# Fitting a helical minibinder to the PH domain of diacylglycerol kinase delta

## How the starting design sits

The target is the PH domain of mouse diacylglycerol kinase delta.

Target sequence: TILKEGMLTKQNNSFQRSKRRYFKLRGRTLYYAKTAKSIIFDEVDLTDASVAESSTKNVNNSFTVITPCRKLILCADNRKEMEDWIAALKTVQN

The starting binder is an 81-residue helical minibinder.

Starting design: SRRERIRRLLRIVIRGLREGDPERIVEALRILRALVDEGTRRVINLAIEYARRGDDEIVWEALYALESRLGIDIEELIREQ

Both the structures and the rankings described here are computed predictions, and no experiment stands behind them.

The binder lays helices 3 and 4 over a target loop containing Ile39 and Ile40, while helix 5 and the loop before it face basic residues on nearby strands. The greasy center is made by the binder's Leu46, Tyr50, Ile58 and Ala62, which pack on those isoleucines. Beside it, the binder's Glu61 hydrogen-bonds to the backbone of the same loop.

Charged pairs surround this center. Binder Arg42 meets the target's Glu43, and binder Arg69 meets the target's Asp42. Binder Glu67, Asp73 and Glu75 all face the target's Lys19, with Glu67 also reaching Arg21. Two binder arginines have less comfortable neighbors: Arg69 lies near the target's Arg70, and Arg79 near its Arg17.

## Helix 4 across the loop and strands

The first design carries S68D, and it ranks worse than the starting template. Ser68, on helix 4, hydrogen-bonds to the target's Arg70; Asp68 forms a salt bridge with it instead. That looks like a gain, so the contacts at this position do not explain the drop. Elsewhere, binder Ala65 loses its packing on the target's Asp42, which may be part of the cost. The template is unchanged.

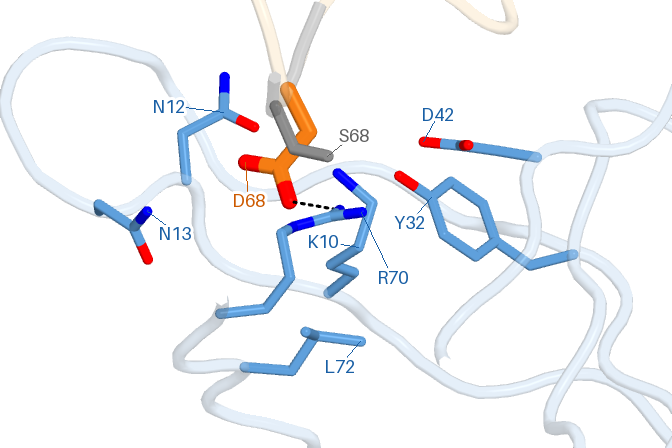
S68D in close-up, with the old side chain gray, the new one orange and target residues, including Lys10, Tyr32 and Arg70, blue. Dashes in these pictures mark polar contacts in a single prediction; the text follows the consensus of the predictions, so the two can differ.

E61M and R69M come together in the next design, which ranks far worse. In the template, Glu61 packs on the target's Ser38 and Ile39 and hydrogen-bonds to the loop backbone, while Arg69 pairs with Asp42 and hydrogen-bonds to the backbone of Glu43. Methionine carries no charge and cannot replace the salt bridge, a plausible reason for the fall. The prediction settles on no reliable placement, however, and the two substitutions cannot be separated. Neither is kept.

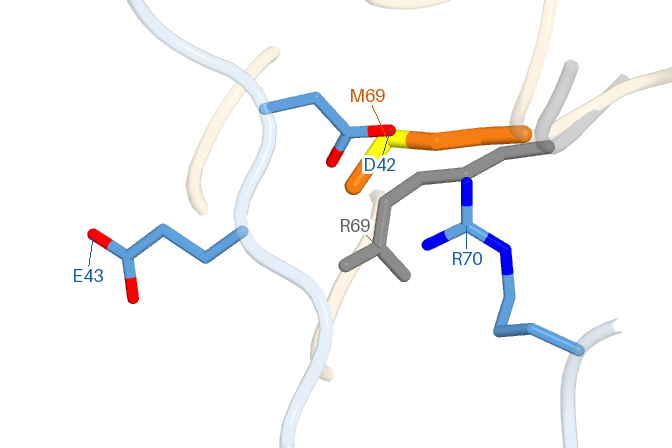
R69M laid onto the earlier design's pose, with the target's Asp42, Glu43 and Arg70.

A62L is paired with E75D, and this design also ranks far worse. Ala62 is a small residue packed on the target's Ile40; Glu75, on helix 5, forms a salt bridge with Lys19. Aspartate keeps the negative charge on a shorter side chain, whereas leucine adds bulk where alanine sits close to the target. Crowding at position 62 is a reasonable suspicion, but the pair alone cannot prove it, and the binder's placement is again uncertain. The template stays.

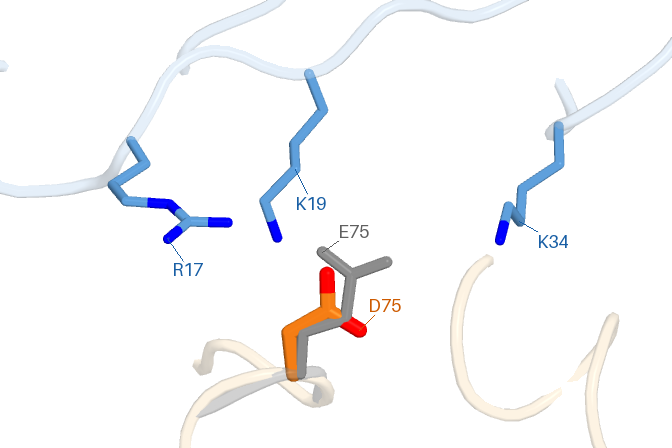
E75D laid onto the earlier design's pose, with the target's Arg17, Lys19 and Lys34.

With I58L as its only substitution, the next design ranks far worse. Ile58 packs on both Ile39 and Ile40 of the target. Leucine is equally greasy and the same size but branches differently, so the result suggests that side-chain shape matters here. No dependable pose emerges to show what is lost, and Ile58 remains.

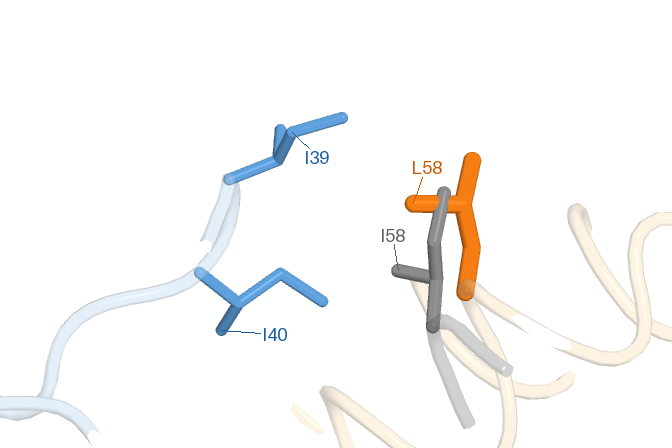
I58L in close-up, with the target's Ile39 and Ile40.

## The charged edges on helices 3 and 5

R42Y and R79Y are tried together, and the design ranks worse. Arg42, on helix 3, packs on and pairs with the target's Glu43 and hydrogen-bonds to the backbone of Phe41; Tyr42 holds no lasting contact with the target. Tyr79 makes none either, although it does remove a positive charge from near Arg17. The loss of the charged pairing at 42 fits the result, but the two effects are not isolated. Both arginines stay in the template.

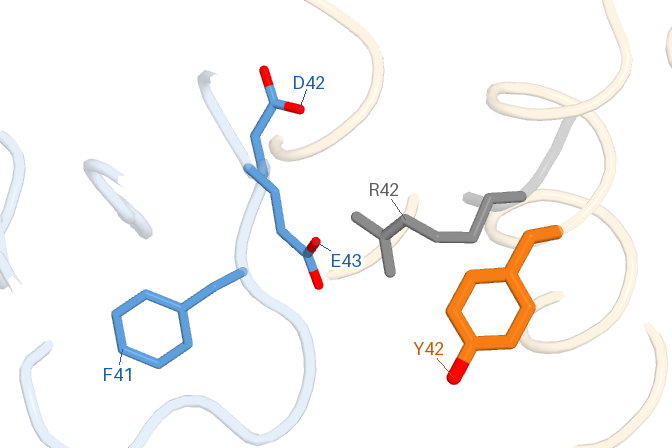
R42Y in close-up, with the target's Phe41, Asp42 and Glu43.

The following design combines A65Q with R79T and ranks far worse. Ala65 packs on the target's Asp42 from helix 4, and Arg79 again sits near Arg17. Glutamine is longer and more polar than alanine and may fit poorly in that spot. Because the modelled complex is unreliable and two positions change at once, this remains a guess. Neither substitution is retained.

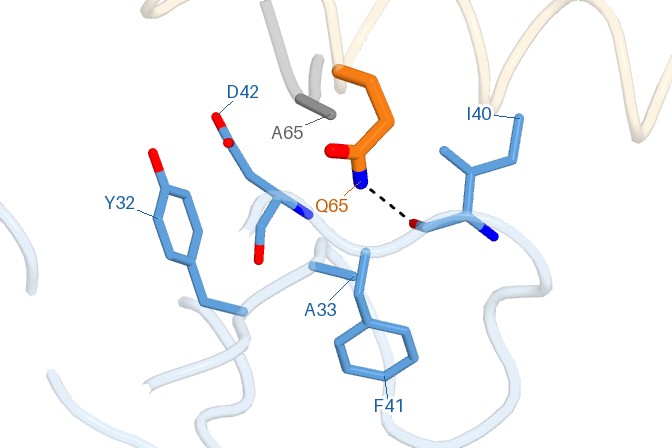
A65Q in close-up, with the target's Tyr32, Ala33, Ile40, Phe41 and Asp42.

## Position 68 and the loop before helix 5

S68K returns to position 68, and the design ranks about the same as the template. Ser68's hydrogen bond to the target's Arg70 disappears, and Lys68 finds no steady partner, as might be expected when one positive charge faces another. The binder also adopts a different pose, so the level ranking cannot be traced to this residue alone. Ser68 is kept.

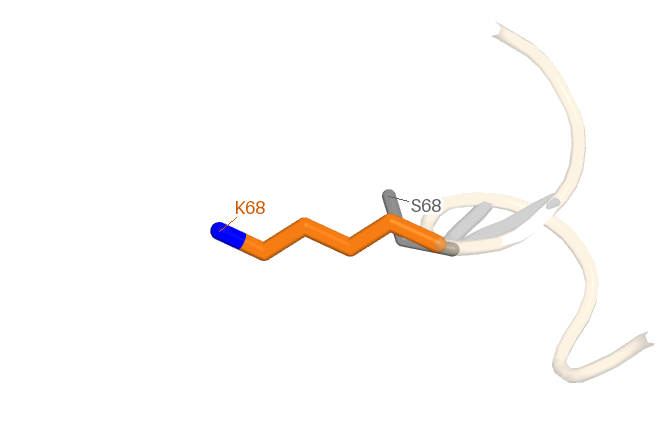
S68K, with the old binder laid onto the new pose and no target residue close enough to be drawn.

D73N alters the loop leading into helix 5, and the design ranks far worse. Asp73 forms a salt bridge with the target's Lys19. Asparagine is close in size but uncharged, so losing that attraction is the likely problem, although the new complex is too uncertain to show it. Asp73 stays.

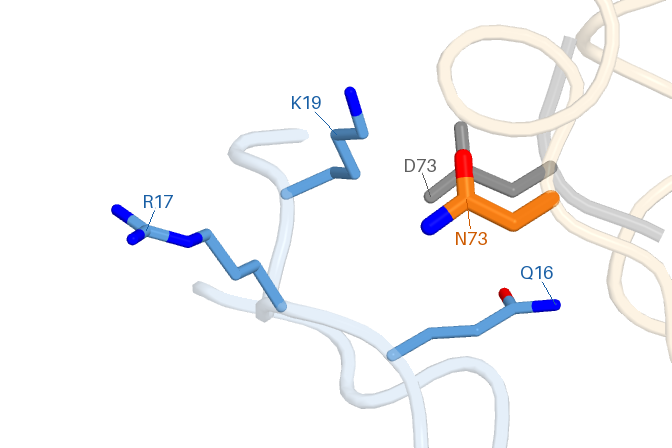
D73N in close-up, with the target's Gln16, Arg17 and Lys19.

## Helix 5 away from the contact surface

L77Y is the single substitution in the next design, which ranks better. Neither Leu77 nor Tyr77 has a steady contact with the target, so the interface offers no explanation. An effect within the binder is possible, but the contacts cannot show one. L77Y is carried forward, and every design from here on is compared with a template that contains it.

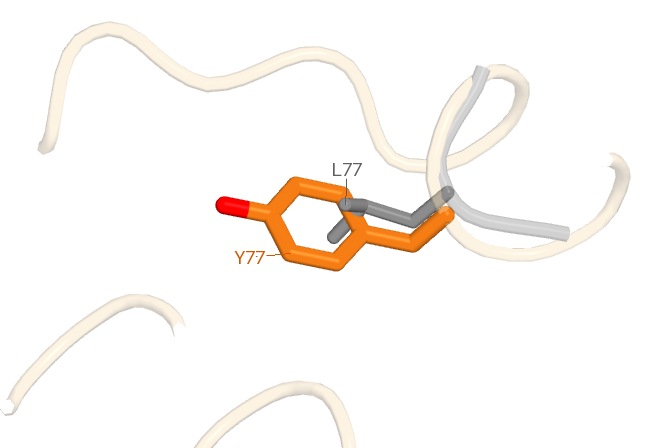
L77Y in close-up, with no target residue close enough to be drawn.

## Helices 3 and 4 revisited

Y64Q and R69Q together give a design that ranks far worse. Tyr64 packs on the target's Lys34, while Arg69 pairs with Asp42 and hydrogen-bonds to the backbone of Glu43. Glutamine is polar but uncharged, so it cannot restore the salt bridge at 69; at 64 it gives up the aromatic ring. Either loss could contribute, and the pose is too uncertain to apportion them. The template is unchanged.

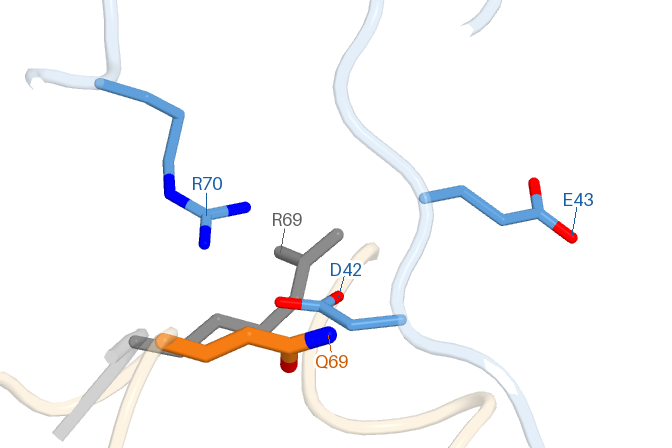
R69Q laid onto the earlier design's pose, with the target's Asp42, Glu43 and Arg70.

R42K joins E67L in a design that ranks far worse. Lysine preserves the positive charge opposite the target's Glu43, but leucine removes the negative charge that Glu67 directs at Lys19 and Arg21. The lost charge at 67 is a sensible explanation, though R42K is not cleared by it, and the prediction gives no firm contacts for either. Arg42 and Glu67 both remain.

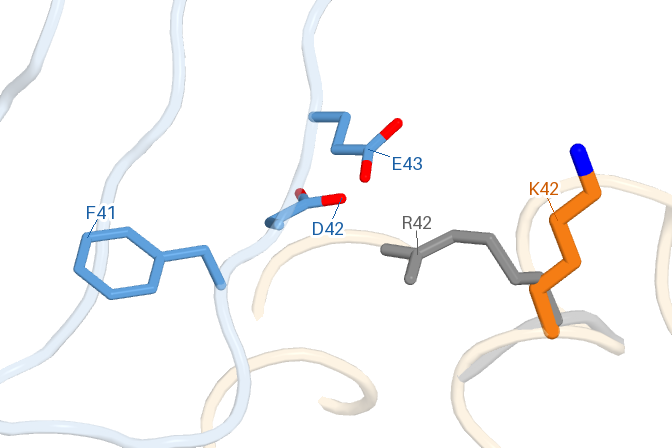
R42K laid onto the earlier design's pose, with the target's Phe41, Asp42 and Glu43.

I58L reappears, now with D73S, and the design ranks far worse. The contacts at stake are Ile58's packing on the target's Ile39 and Ile40, and Asp73's salt bridge with Lys19. Serine, like asparagine, lacks the charge needed for that bridge. I58L also did badly by itself in the starting design, so both changes are suspect, but their shares are unknown. Neither enters the template.

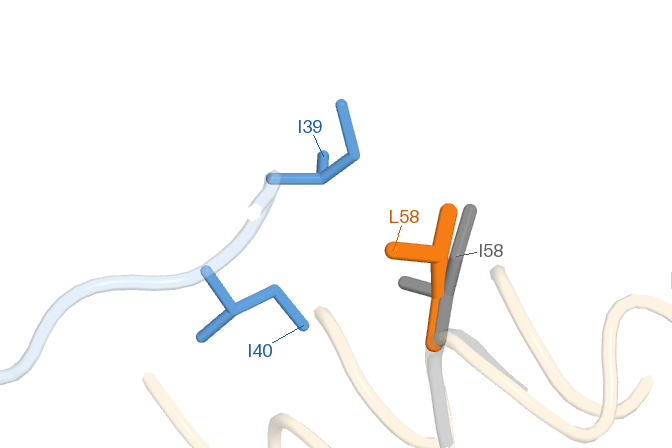
I58L laid onto the earlier design's pose, with the target's Ile39 and Ile40.

A62L is now tested without a partner, and the design ranks far worse. This shows that the substitution is damaging by itself in the current template. Alanine's packing on the target's Ile40 probably leaves little room for a larger side chain, although no trustworthy pose shows the clash. Ala62 stays.

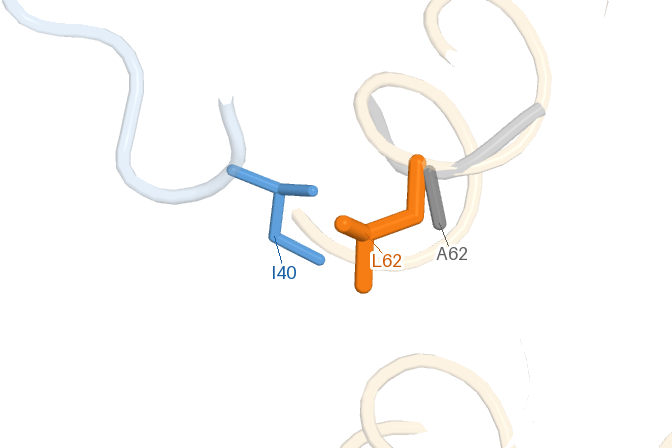
A62L laid onto the earlier design's pose, with the target's Ile40.

L46V and Y64N make up the next design, which ranks far worse. Leu46 packs on the target's Ile40, and Tyr64 on Lys34. Valine is smaller than leucine, and asparagine is smaller than tyrosine and not aromatic, so both may reduce packing. With no settled placement, the damage cannot be assigned to one of them. Leu46 and Tyr64 are retained.

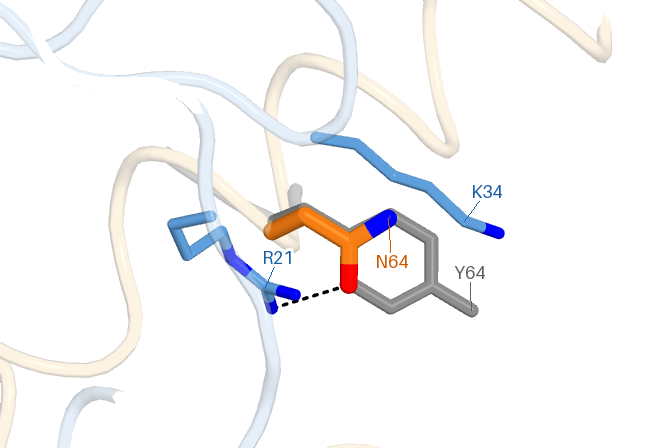
Y64N in close-up, with the target's Arg21 and Lys34.

## Acidic residues facing the basic strands

S68D comes back alongside E75D, and this design ranks better. Asp68 now forms salt bridges with the target's Lys10 and Arg70, where Ser68 had only a hydrogen bond to Arg70. Asp75 forms a salt bridge with Lys19, a residue that Glu75 only grazes in this template. Added attraction between opposite charges fits the gain, but the pair cannot be divided. S68D ranked worse in the starting design, so its value may depend on E75D, L77Y or both. Both aspartates join the template.

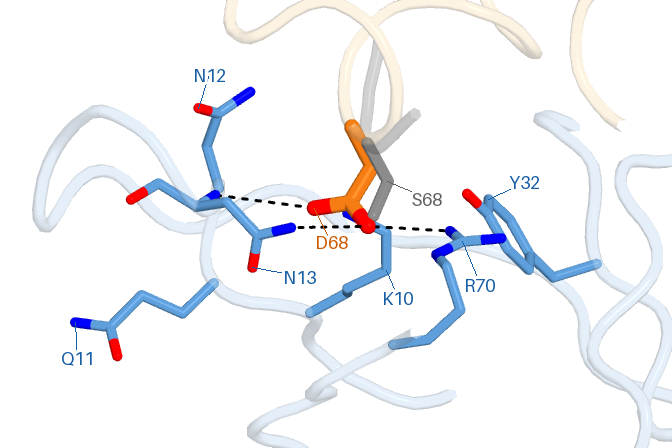
S68D in close-up, with target residues including Lys10, Tyr32 and Arg70.

## The greasy center and its rim

L46K changes helix 3 alone, and the design ranks far worse. Lys46 still packs on the target's Ile40, but it places a charge against a greasy residue, which probably carries a cost. Binder Arg42 also loses its hydrogen bond to the Phe41 backbone, and binder Asp73 its salt bridge with Arg17. A new hydrogen bond from Asp68 to the target's Tyr32 does not make up for this. Leu46 remains.

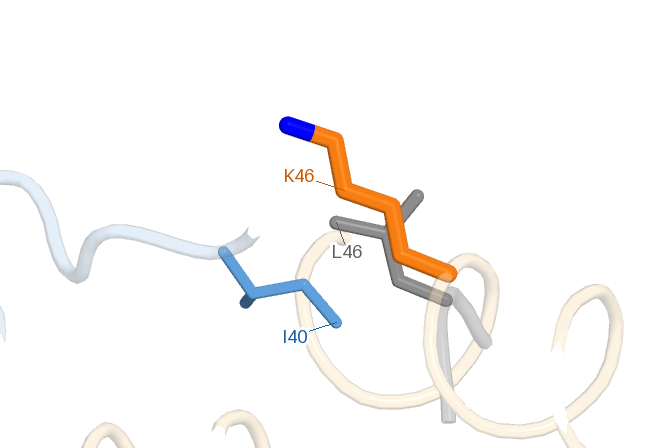
L46K in close-up, with the target's Ile40.

A65V and I72V arrive together, and the design ranks better. Ala65 has only marginal contact with the target, whereas Val65 packs on Ala33 and Asp42 and makes a backbone hydrogen bond to Tyr32. At 72, the backbone hydrogen bond to the target's Asn12 is the same before and after. Tyr64 also gains a backbone hydrogen bond to Arg21. Valine's larger greasy surface at 65 may help, but I72V has not been tested separately. Both valines are carried forward.

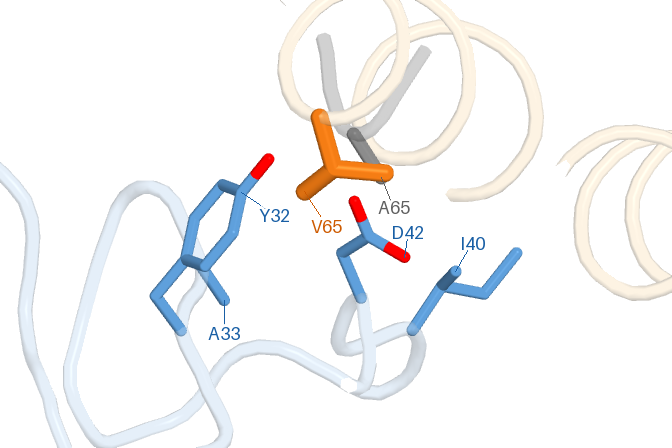
A65V in close-up, with the target's Tyr32, Ala33, Ile40 and Asp42.

R42K and I58M are combined in a design that ranks far worse. Arg42 supports the contacts with the target's Phe41 and Glu43, while Ile58 covers Ile39 and Ile40. Methionine is greasy but unbranched and flexible, so it may not reproduce isoleucine's fit. The pose is unreliable, and the contribution of R42K remains open. The template keeps Arg42 and Ile58.

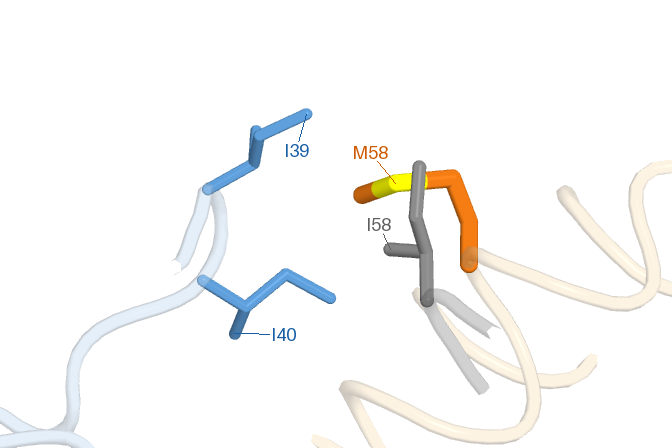
I58M in close-up, with the target's Ile39 and Ile40.

## The final complex

The overall best design is therefore the template carrying L77Y, S68D, E75D, A65V and I72V. It ranks far better than the starting design, with a confidently predicted interface.

Final design: SRRERIRRLLRIVIRGLREGDPERIVEALRILRALVDEGTRRVINLAIEYARRGDDEIVWEALYVLEDRLGVDIDEYIREQ

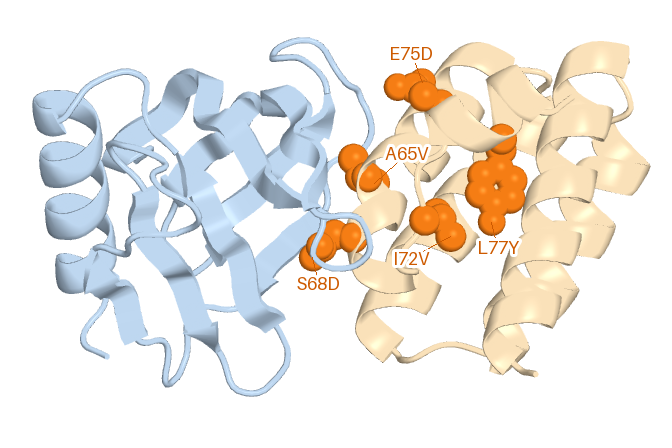
The whole final complex, with the target pale blue, the binder pale orange and the side chains that differ from the start shown as orange spheres.

## What this target wants from a binder

The predictions favor a compact greasy center over the target's Ile39 and Ile40. Position 58 favors isoleucine: leucine fails alone, and methionine fails in company. Position 62 favors small alanine over leucine, and position 46 favors leucine over charged lysine. Valine at 46 and the replacements for Tyr64 were tested only in pairs, so those lessons are weaker.

Around the center, charge should oppose charge. Acidic residues at 67, 68, 73 and 75 suit the target's Lys10, Arg17, Lys19, Arg21 and Arg70. The case is clearest at 73, where asparagine alone is enough to spoil the ranking. At 68, the benefit of aspartate appears to depend on the surrounding design. Arginine at 42 and 69 suits the acidic Glu43 and Asp42; uncharged replacements there accompany poorer rankings, but always alongside another change. Glu61 also deserves caution, since its only replacement was tested with R69M.

At 65, a modest greasy residue looks preferable to glutamine, although both were tested in pairs. Arg79 remains unresolved near the target's Arg17. Finally, L77Y is a reminder that a substitution outside the interface can improve the predicted ranking without the contacts revealing why.